Biochemist: The target is large ribosomal subunit protein uL29 from Nitrospinota: MKVDEIRGLSEKERGEKIVDINQEIFNLKFQLATGKIENPSRLRGLRRDVARLKTIQREIQSSGESSSGRDEDNKASSAK

The starting antibody Fv, numbered sequentially along each chain, is: VH: QVQLQESGPGLVKPSETLSLTCTVSGFSIRDGGWHWVRQAPGKGLEWLGVIKNEELTFYNTPFTSRLTISVDTSKNQFSLKLSSVTAADTAVYYCARTDDSGNAHWGQGTLVTVSS VL: EIVLTQSPDFQSVTPKEKVTITCRASQSVRNLLHWYQQKPDQSPKLLIKHAIELVSGIPSRFSGSGSGTDFTLTINSLEAEDAATYYCQQLDAVPATFGQGTKLEIK

The predicted pose of the binder on its target:
């Protein structure tokens, strides 16, 4: 995702996107555990997208606006 | 030729820990995904969890708090520990390997009975 | 959790006939759907991997088809030795669920 696309999302949409991407990351790690991952660059791209989403979210909070939501993190699943 | 063999006590008392070991020959324990699956008498197959590379683990949700899967690379073995067992944990326990090509190999299974 | 529903639960069939077993997933599992055969007192034996790929050493009368949510195992010209319980399993998402099983008996 490009930074401009992320900024065009609402706070709710960014939060939903983070959840969706984290679920996809979890699923890709499971594929690695049971076989092999067909597209390793996909995992890297998804990690980058989560980082960008979180960076933009922090920027909006630091511009002193509606940082009222304490979105819960990216609670990593218990994959160990 | 890949061979997997389950071993451990066939009888475990309620509330104790069920402990099984799978001994692997024909492949290094570092090669593949290593699964535990169980089957209660007369019932279907239930996946318990998988470990790869000694540390990447995934467990079936009901077992997250009481199941541990681990590897002993020096013995080419992986193990299952299931704590706080009840009669509902009575089953045949299988170990299995999956590889990058989607192939799977299974042990012969071992019956574990949970009874006072 | 992804639920796999097999159909039928049980079927009694005549040798040489064609048998079709279905597996429906509650959400897409892409092609990460596998078929196993289990005979009494034996461990499961992988027949079909990745929905359609016949495993080496498995007779060519077995075939798989489907992707996404709807999958089929077909046995062309059933043999007496094919009397067993058949399971589908998905490896797309945790937990790696199995279907409830389909028992085939030979008349």
């Amino acid at each position: 995702m490009k930074v401009d696309e992320i900024r065009g999302l609402s706070e709710k949409e960014r939060g939903e996107k983070i959840v969706d991407i984290n679920q996809e990351i979890f699923n890709l790690k499971f594929q690695l555990a049971t076989g092999k991952i067909e597209n390793p660059s996909r995992l890297r791209g998804l990690r980058r997208d989560v980082a960008r989403l979180k960076t933009i979210q922090r920027e909006i909070q630091s511009s002193g606006e509606s940082s009222s939501g304490r979105d819960e993190d990216n609670k990593a699943s218990s994959a160990k | 030729q890949v061979q997997l063999q389950e071993s451990g006590p066939g009888l475990v008392k309620p509330s104790e820990t069920l402990s099984l070991t799978c001994t692997v020959s024909g492949f290094s324990i570092r090669d593949g995904g290593w699964h535990w699956v169980r089957q209660a008498p007369g019932k279907g197959l239930e996946w318990l969890g998988v470990i790869k590379n000694e540390e990447l683990t995934f467990y079936n949700t009901p077992f997250t708090s009481r199941l541990t899967i681990s590897v002993d690379t020096s013995k080419n073995q992986f193990s299952l520990k299931l704590s706080s067992v009840t009669a509902a944990d009575t089953a045949v326990y299988y170990c299995a390997r999956t590889d990058d090509s989607g192939n799977a190999h299974w042990g012969q299974g071992t019956l574990v009975t949970v009874s006072s | 959790e992804i639920v796999l529903t097999q159909s039928p639960d049980f079927q009694s069939v005549t040798p040489k006939e064609k048998v079709t077993i279905t597996c429906r997933a509650s959400q897409s599992v892409r092609n990460l759907l596998h078929w196993y055969q289990q005979k009494p007192d034996q461990s499961p034996k992988l027949l079909i991997k990745h929905a359609i790929e016949l495993v080496s050493g498995i007779p060519s009368r077995f075939s798989g088809s489907g992707s996404g949510t709807d999958f089929t195992l077909t046995i062309n010209s059933l043999e007496a030795e094919d009397a067993a319980t058949y399971y589908c399993q998905q490896l797309d998402a945790v937990p790696a669920t199995f279907g409830q099983g389909t028992k085939l008996e030979i008349k």

Structural biologist: All the structures and effects we discuss are computed predictions, with no binding measurements behind them.

Biochemist: The first round is heavy T98L. What does it do?

Structural biologist: Heavy T98, in CDR-H3, hydrogen-bonds to the backbone of target T34. With leucine, predicted binding is reduced relative to the start. No reliable arrangement of the complex emerges, but leucine is bulkier and has no hydroxyl to make that bond, and either could explain the loss.

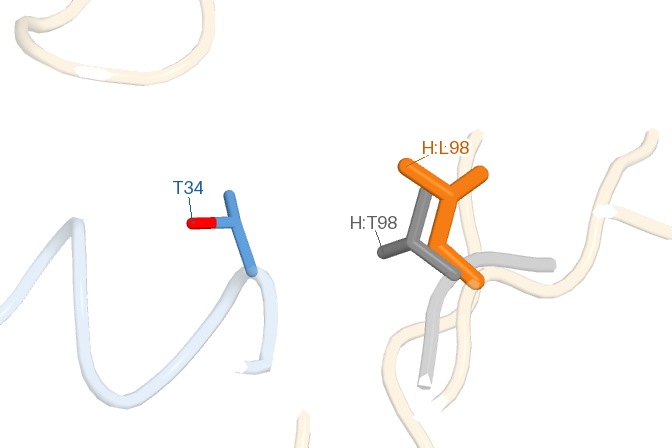
Heavy T98L beside target T34, with the old side chain gray, the new one orange and the target blue. Each close-up shows one of several predicted models, with close polar atoms joined by dashes; the discussion ignores those that don't recur across predictions.

Biochemist: What about light L91N?

Structural biologist: This CDR-L3 leucine rests against target T34. Predicted binding is essentially unchanged, so the starting design remains the current lead. Asparagine touches target F30 and T34 and hydrogen-bonds to T34, while the light D92 backbone gains a bond to target Q31. The new bonds may only repay the cost of taking polar groups out of water.

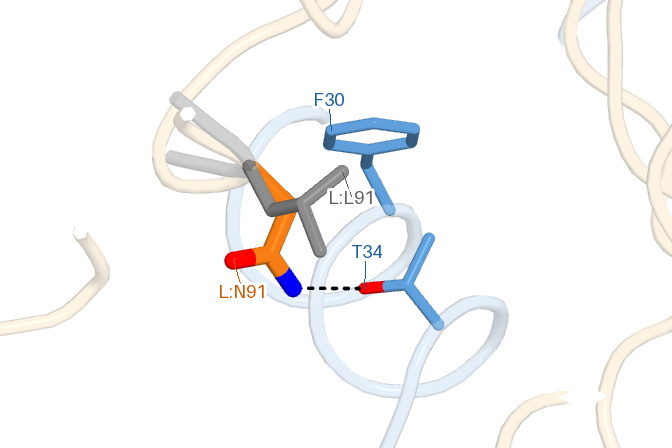
Light L91N with target F30 and T34.

Biochemist: And light V94S, in the same loop?

Structural biologist: The valine lies against target F26 and F30. Serine comes out ahead in the prediction, and this variant becomes the current lead. It touches the same two rings, so the contacts don't explain the gain. A smaller side chain may simply fit more comfortably beside them.

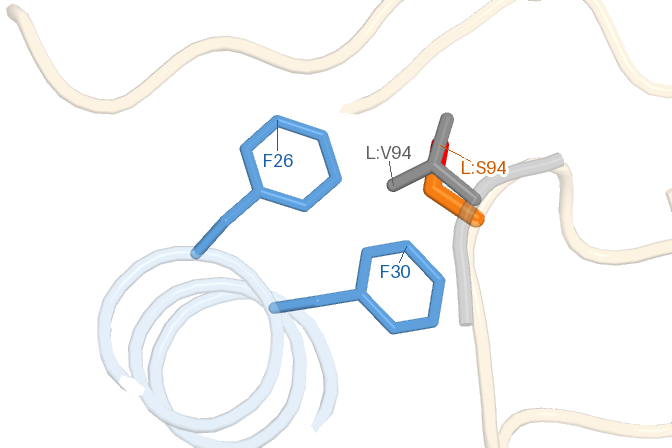
Light V94S next to target F26 and F30.

Biochemist: With that serine carried forward, how does heavy V50I fare?

Structural biologist: Heavy V50, in CDR-H2, contacts target A33. Computed binding goes down. Isoleucine reaches target A33 and T34, and light L32 picks up target K36. However, heavy H35 loses its contact with target T34, heavy T98 loses its hydrogen bond, and heavy K52 stops leaning on target L32. The extra carbon probably shifts a snug fit.

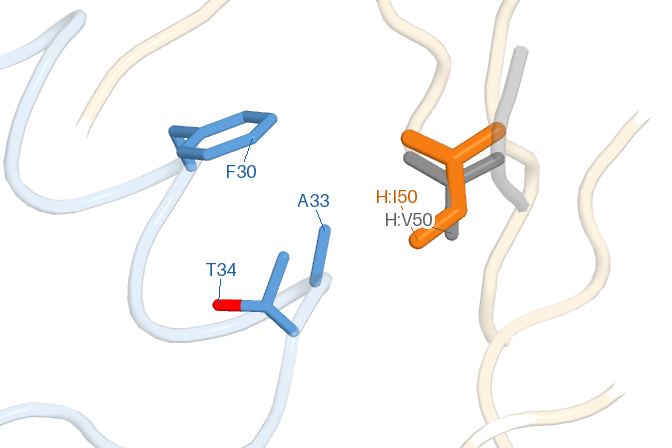
Heavy V50I among target F30, A33 and T34.

Biochemist: What happens with heavy F58E?

Structural biologist: That CDR-H2 phenylalanine covers target F26, K29, F30 and A33 along a helix. The mutation is predicted to be severely damaging. The antibody can't be placed with confidence, but a charged carboxylate is presumably a poor substitute for a broad ring on this mostly nonpolar patch.

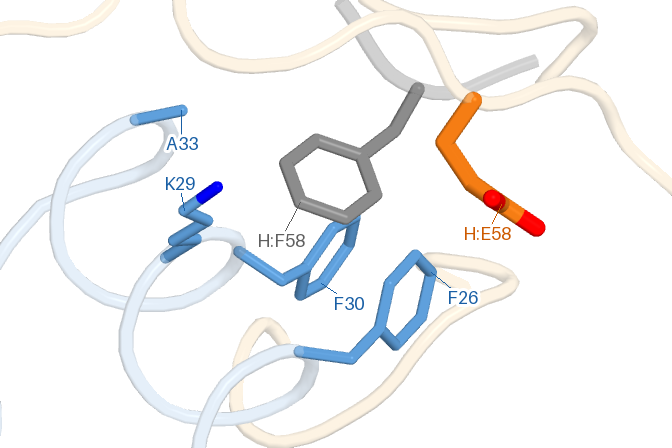
Heavy F58E with target F26, K29, F30 and A33.

Biochemist: How about heavy W34H?

Structural biologist: The tryptophan, in CDR-H1, has no consistent contact with the target. Histidine is predicted to be tolerated, without an advantage, so it isn't kept. It makes no lasting contact either, which probably explains why the swap matters so little.

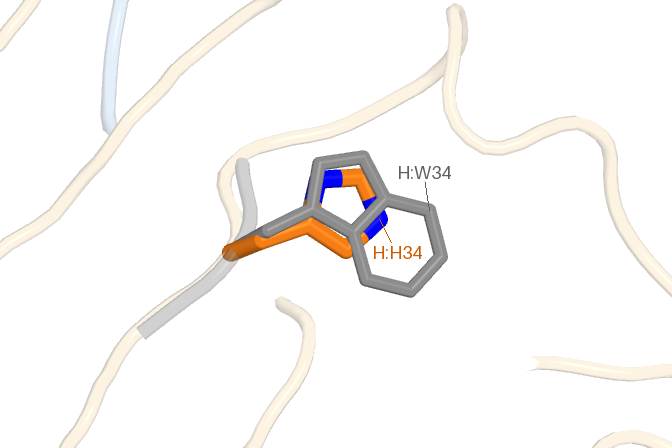
Heavy W34H, with no target residue near enough to draw.

Biochemist: What does the round with heavy K52S show?

Structural biologist: This CDR-H2 lysine hydrogen-bonds to the backbone of target L32 and lies against L32 and A33. The serine variant is a far poorer predicted binder. Its position on the target is uncertain, though serine is likely too short to supply either lysine's hydrogen bond or the packing of its long hydrocarbon stem.

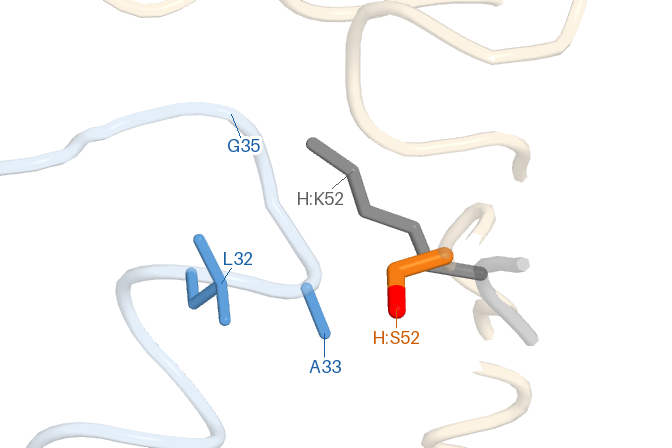
Heavy K52S near target L32, A33 and G35.

Biochemist: Back in CDR-H3, what about heavy T98S?

Structural biologist: The threonine still bonds to the backbone of target T34. Predicted binding stays about the same, and the current lead keeps threonine. Serine preserves the bond, although heavy K52 no longer packs against target L32. Taken with the leucine result, this suggests that a small side chain with a hydroxyl is enough, and threonine's methyl is dispensable.

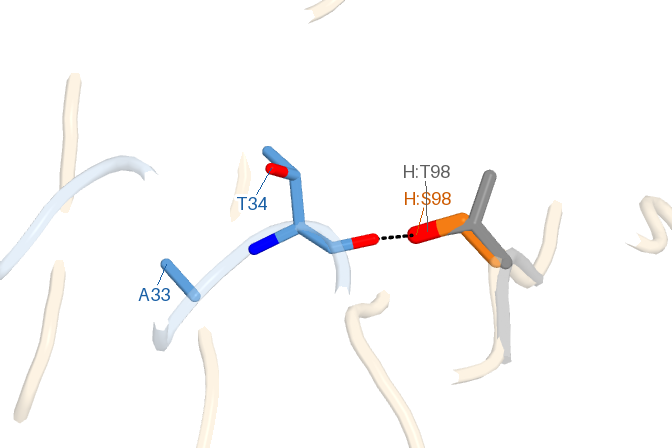
Heavy T98S with target A33 and T34, the old binder overlaid on the new pose.

Biochemist: And heavy F58R?

Structural biologist: Again this replaces the ring spanning target F26, K29, F30 and A33. Computed binding goes down sharply, and there is no trustworthy structure to read contacts from. Since both charges fare badly, losing the ring probably matters more than the sign of the charge.

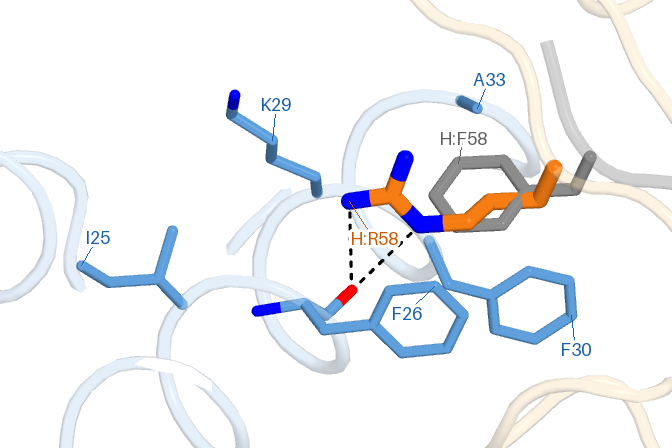
Heavy F58R with target I25, F26, K29, F30 and A33.

Biochemist: What is the effect of heavy L56E?

Structural biologist: In the current lead, this CDR-H2 leucine touches target K29, L32 and A33. Glutamate comes out behind in the prediction. It forms a salt bridge with target K29 but leaves the other two residues. Packing also disappears between heavy V50 and target A33, and between heavy K52 and target L32, though the light D92 backbone gains a bond to target Q31. The polar gains apparently don't cover the lost nonpolar contact.

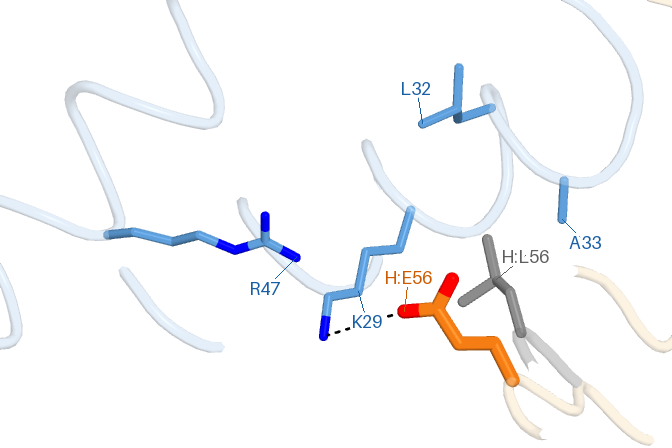
Heavy L56E alongside target K29, L32, A33 and R47.

Biochemist: How does heavy F58V compare with the current lead?

Structural biologist: The phenylalanine sits across target F26, K29, F30 and A33. With valine, predicted binding is greatly reduced, and the complex has no dependable geometry. Valine is nonpolar but short, so hydrophobic character alone seems insufficient.

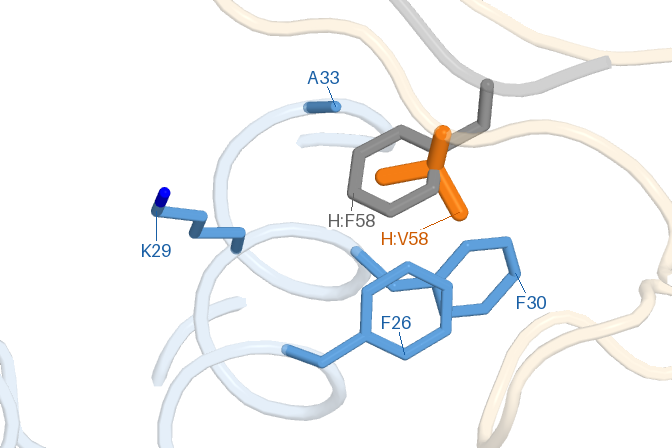
Heavy F58V beside target F26, K29, F30 and A33.

Biochemist: And heavy F58L?

Structural biologist: It replaces the same ring on the same helical patch, and it also comes out far behind in the prediction. Leucine still meets target F26 and F30 but misses K29 and A33. The patch seems to need the reach and flat face of phenylalanine.

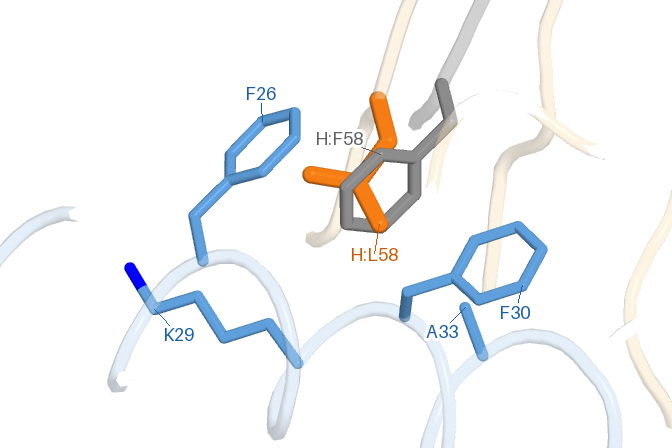
Heavy L58 replacing F58, near target F26, K29, F30 and A33.

Biochemist: What does light D92Y do?

Structural biologist: The aspartate, in CDR-L3, only grazes target F30. Predicted binding is improved, and the mutation joins light V94S in the current lead. The light Y92 backbone hydrogen-bonds to target Q31, which light L32 now contacts too. Heavy V50 shifts from target A33 to F30 and T34, and heavy K52 loses its packing against target L32. The same backbone bond appears with aspartate in variants that gain nothing, so the benefit may come from a resettled interface or from removing the charge.

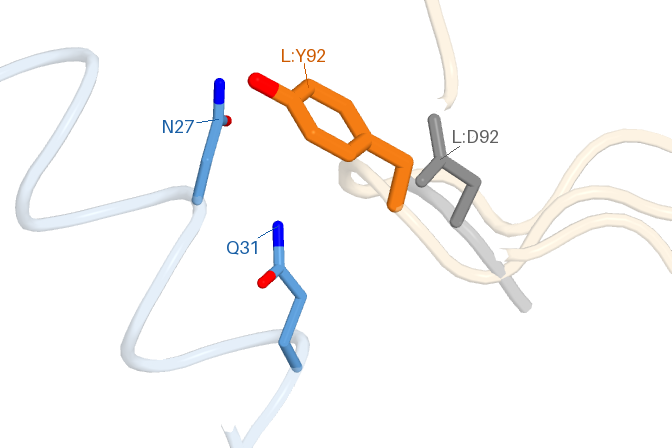
Light D92Y with target N27 and Q31.

Biochemist: On that new background, what happens with heavy F58V?

Structural biologist: The ring still covers target F26, K29, F30 and A33, and valine is again predicted to be highly damaging. It reaches only target F26. Heavy G33 gains a backbone-to-backbone bond with target A33 and light Y92 settles against target Q31, while heavy K52 loses a bond to the backbone of target G35. These adjustments apparently can't replace the ring.

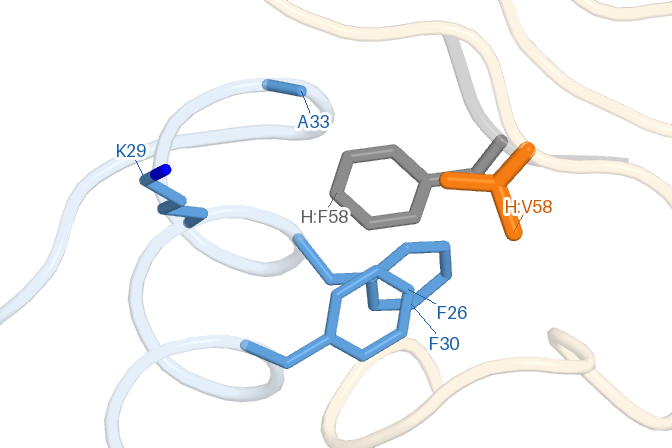
Heavy F58V in this round, with target F26, K29, F30 and A33.

Biochemist: What about light S94Y?

Structural biologist: In the current lead, the serine touches just target F30. Tyrosine makes a poorer predicted binder. It contacts target F26 and F30 and adds a bond from its backbone to target N27, while heavy V50 trades target F30 for A33. With serine ahead of both valine and tyrosine, small size appears to matter more here than added contact.

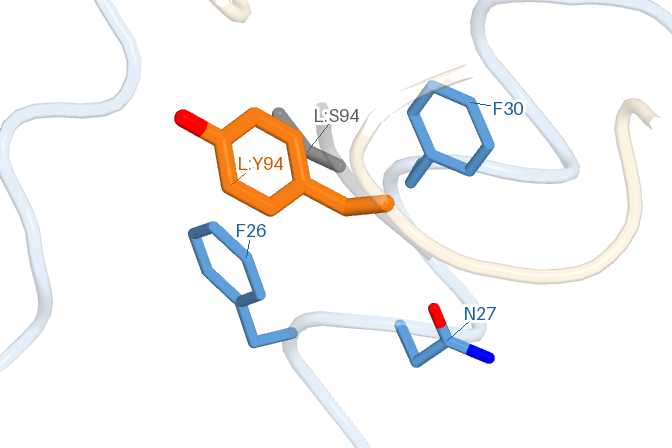
Light S94Y among target F26, N27 and F30.

Biochemist: How does light A96I fare?

Structural biologist: This CDR-L3 alanine sits against target F30. Computed binding goes down steeply. Isoleucine keeps that contact, but heavy V50 parts from target F30 and T34, and light L91 from target T34. The larger, branched side chain probably wedges its neighbors away from the helix.

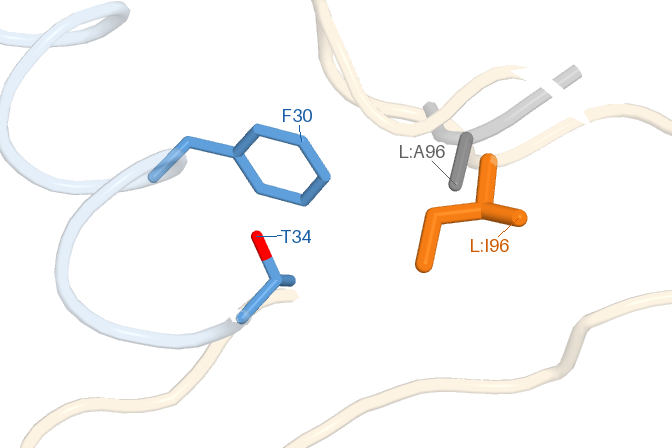
Light A96I with target F30 and T34.

Biochemist: Which design is best overall?

Structural biologist: The one carrying light D92Y+V94S. It is a far better predicted binder than the start, although its interface is modelled with only moderate confidence. Its sequence is: VH: QVQLQESGPGLVKPSETLSLTCTVSGFSIRDGGWHWVRQAPGKGLEWLGVIKNEELTFYNTPFTSRLTISVDTSKNQFSLKLSSVTAADTAVYYCARTDDSGNAHWGQGTLVTVSS VL: EIVLTQSPDFQSVTPKEKVTITCRASQSVRNLLHWYQQKPDQSPKLLIKHAIELVSGIPSRFSGSGSGTDFTLTINSLEAEDAATYYCQQLYASPATFGQGTKLEIK

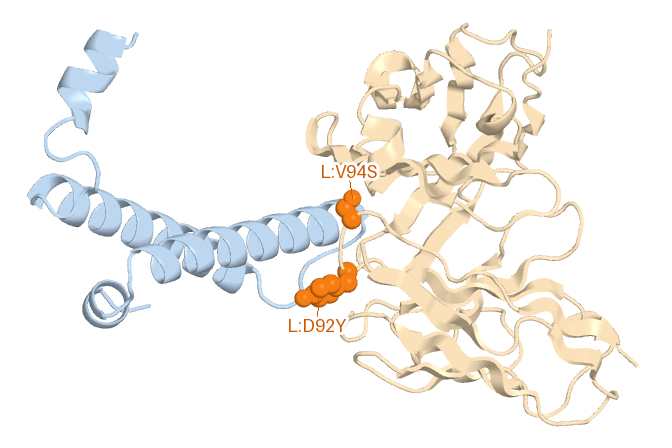
The whole final complex, with the target pale blue, the binder pale orange and the side chains of light D92Y+V94S as orange spheres.

Biochemist: So what does this target want from a binder?

Structural biologist: The predictions favor a close, largely nonpolar fit over the target helix from F26 to T34, with hydrogen bonds to the backbone at its end. At heavy 58 they strongly prefer phenylalanine to the charged and aliphatic replacements tried. They also favor lysine's reach at heavy 52, a small hydroxyl-bearing residue at heavy 98, and leucine's packing over a salt bridge at heavy 56.

Around target F30, they favor compact side chains: serine at light 94, alanine at light 96 and valine at heavy 50. Tyrosine is preferred to aspartate at light 92, while light 91 accepts leucine or asparagine. The final model also has heavy W47 against target F30, heavy H35 against target T34, heavy D100 against target K36, and a salt bridge from light R30 to target E38, though no mutation tests these.

They argue against removing the ring at heavy 58, giving up the heavy chain's bonds to the target backbone, or adding bulk where small residues already fit, even when that brings a new contact.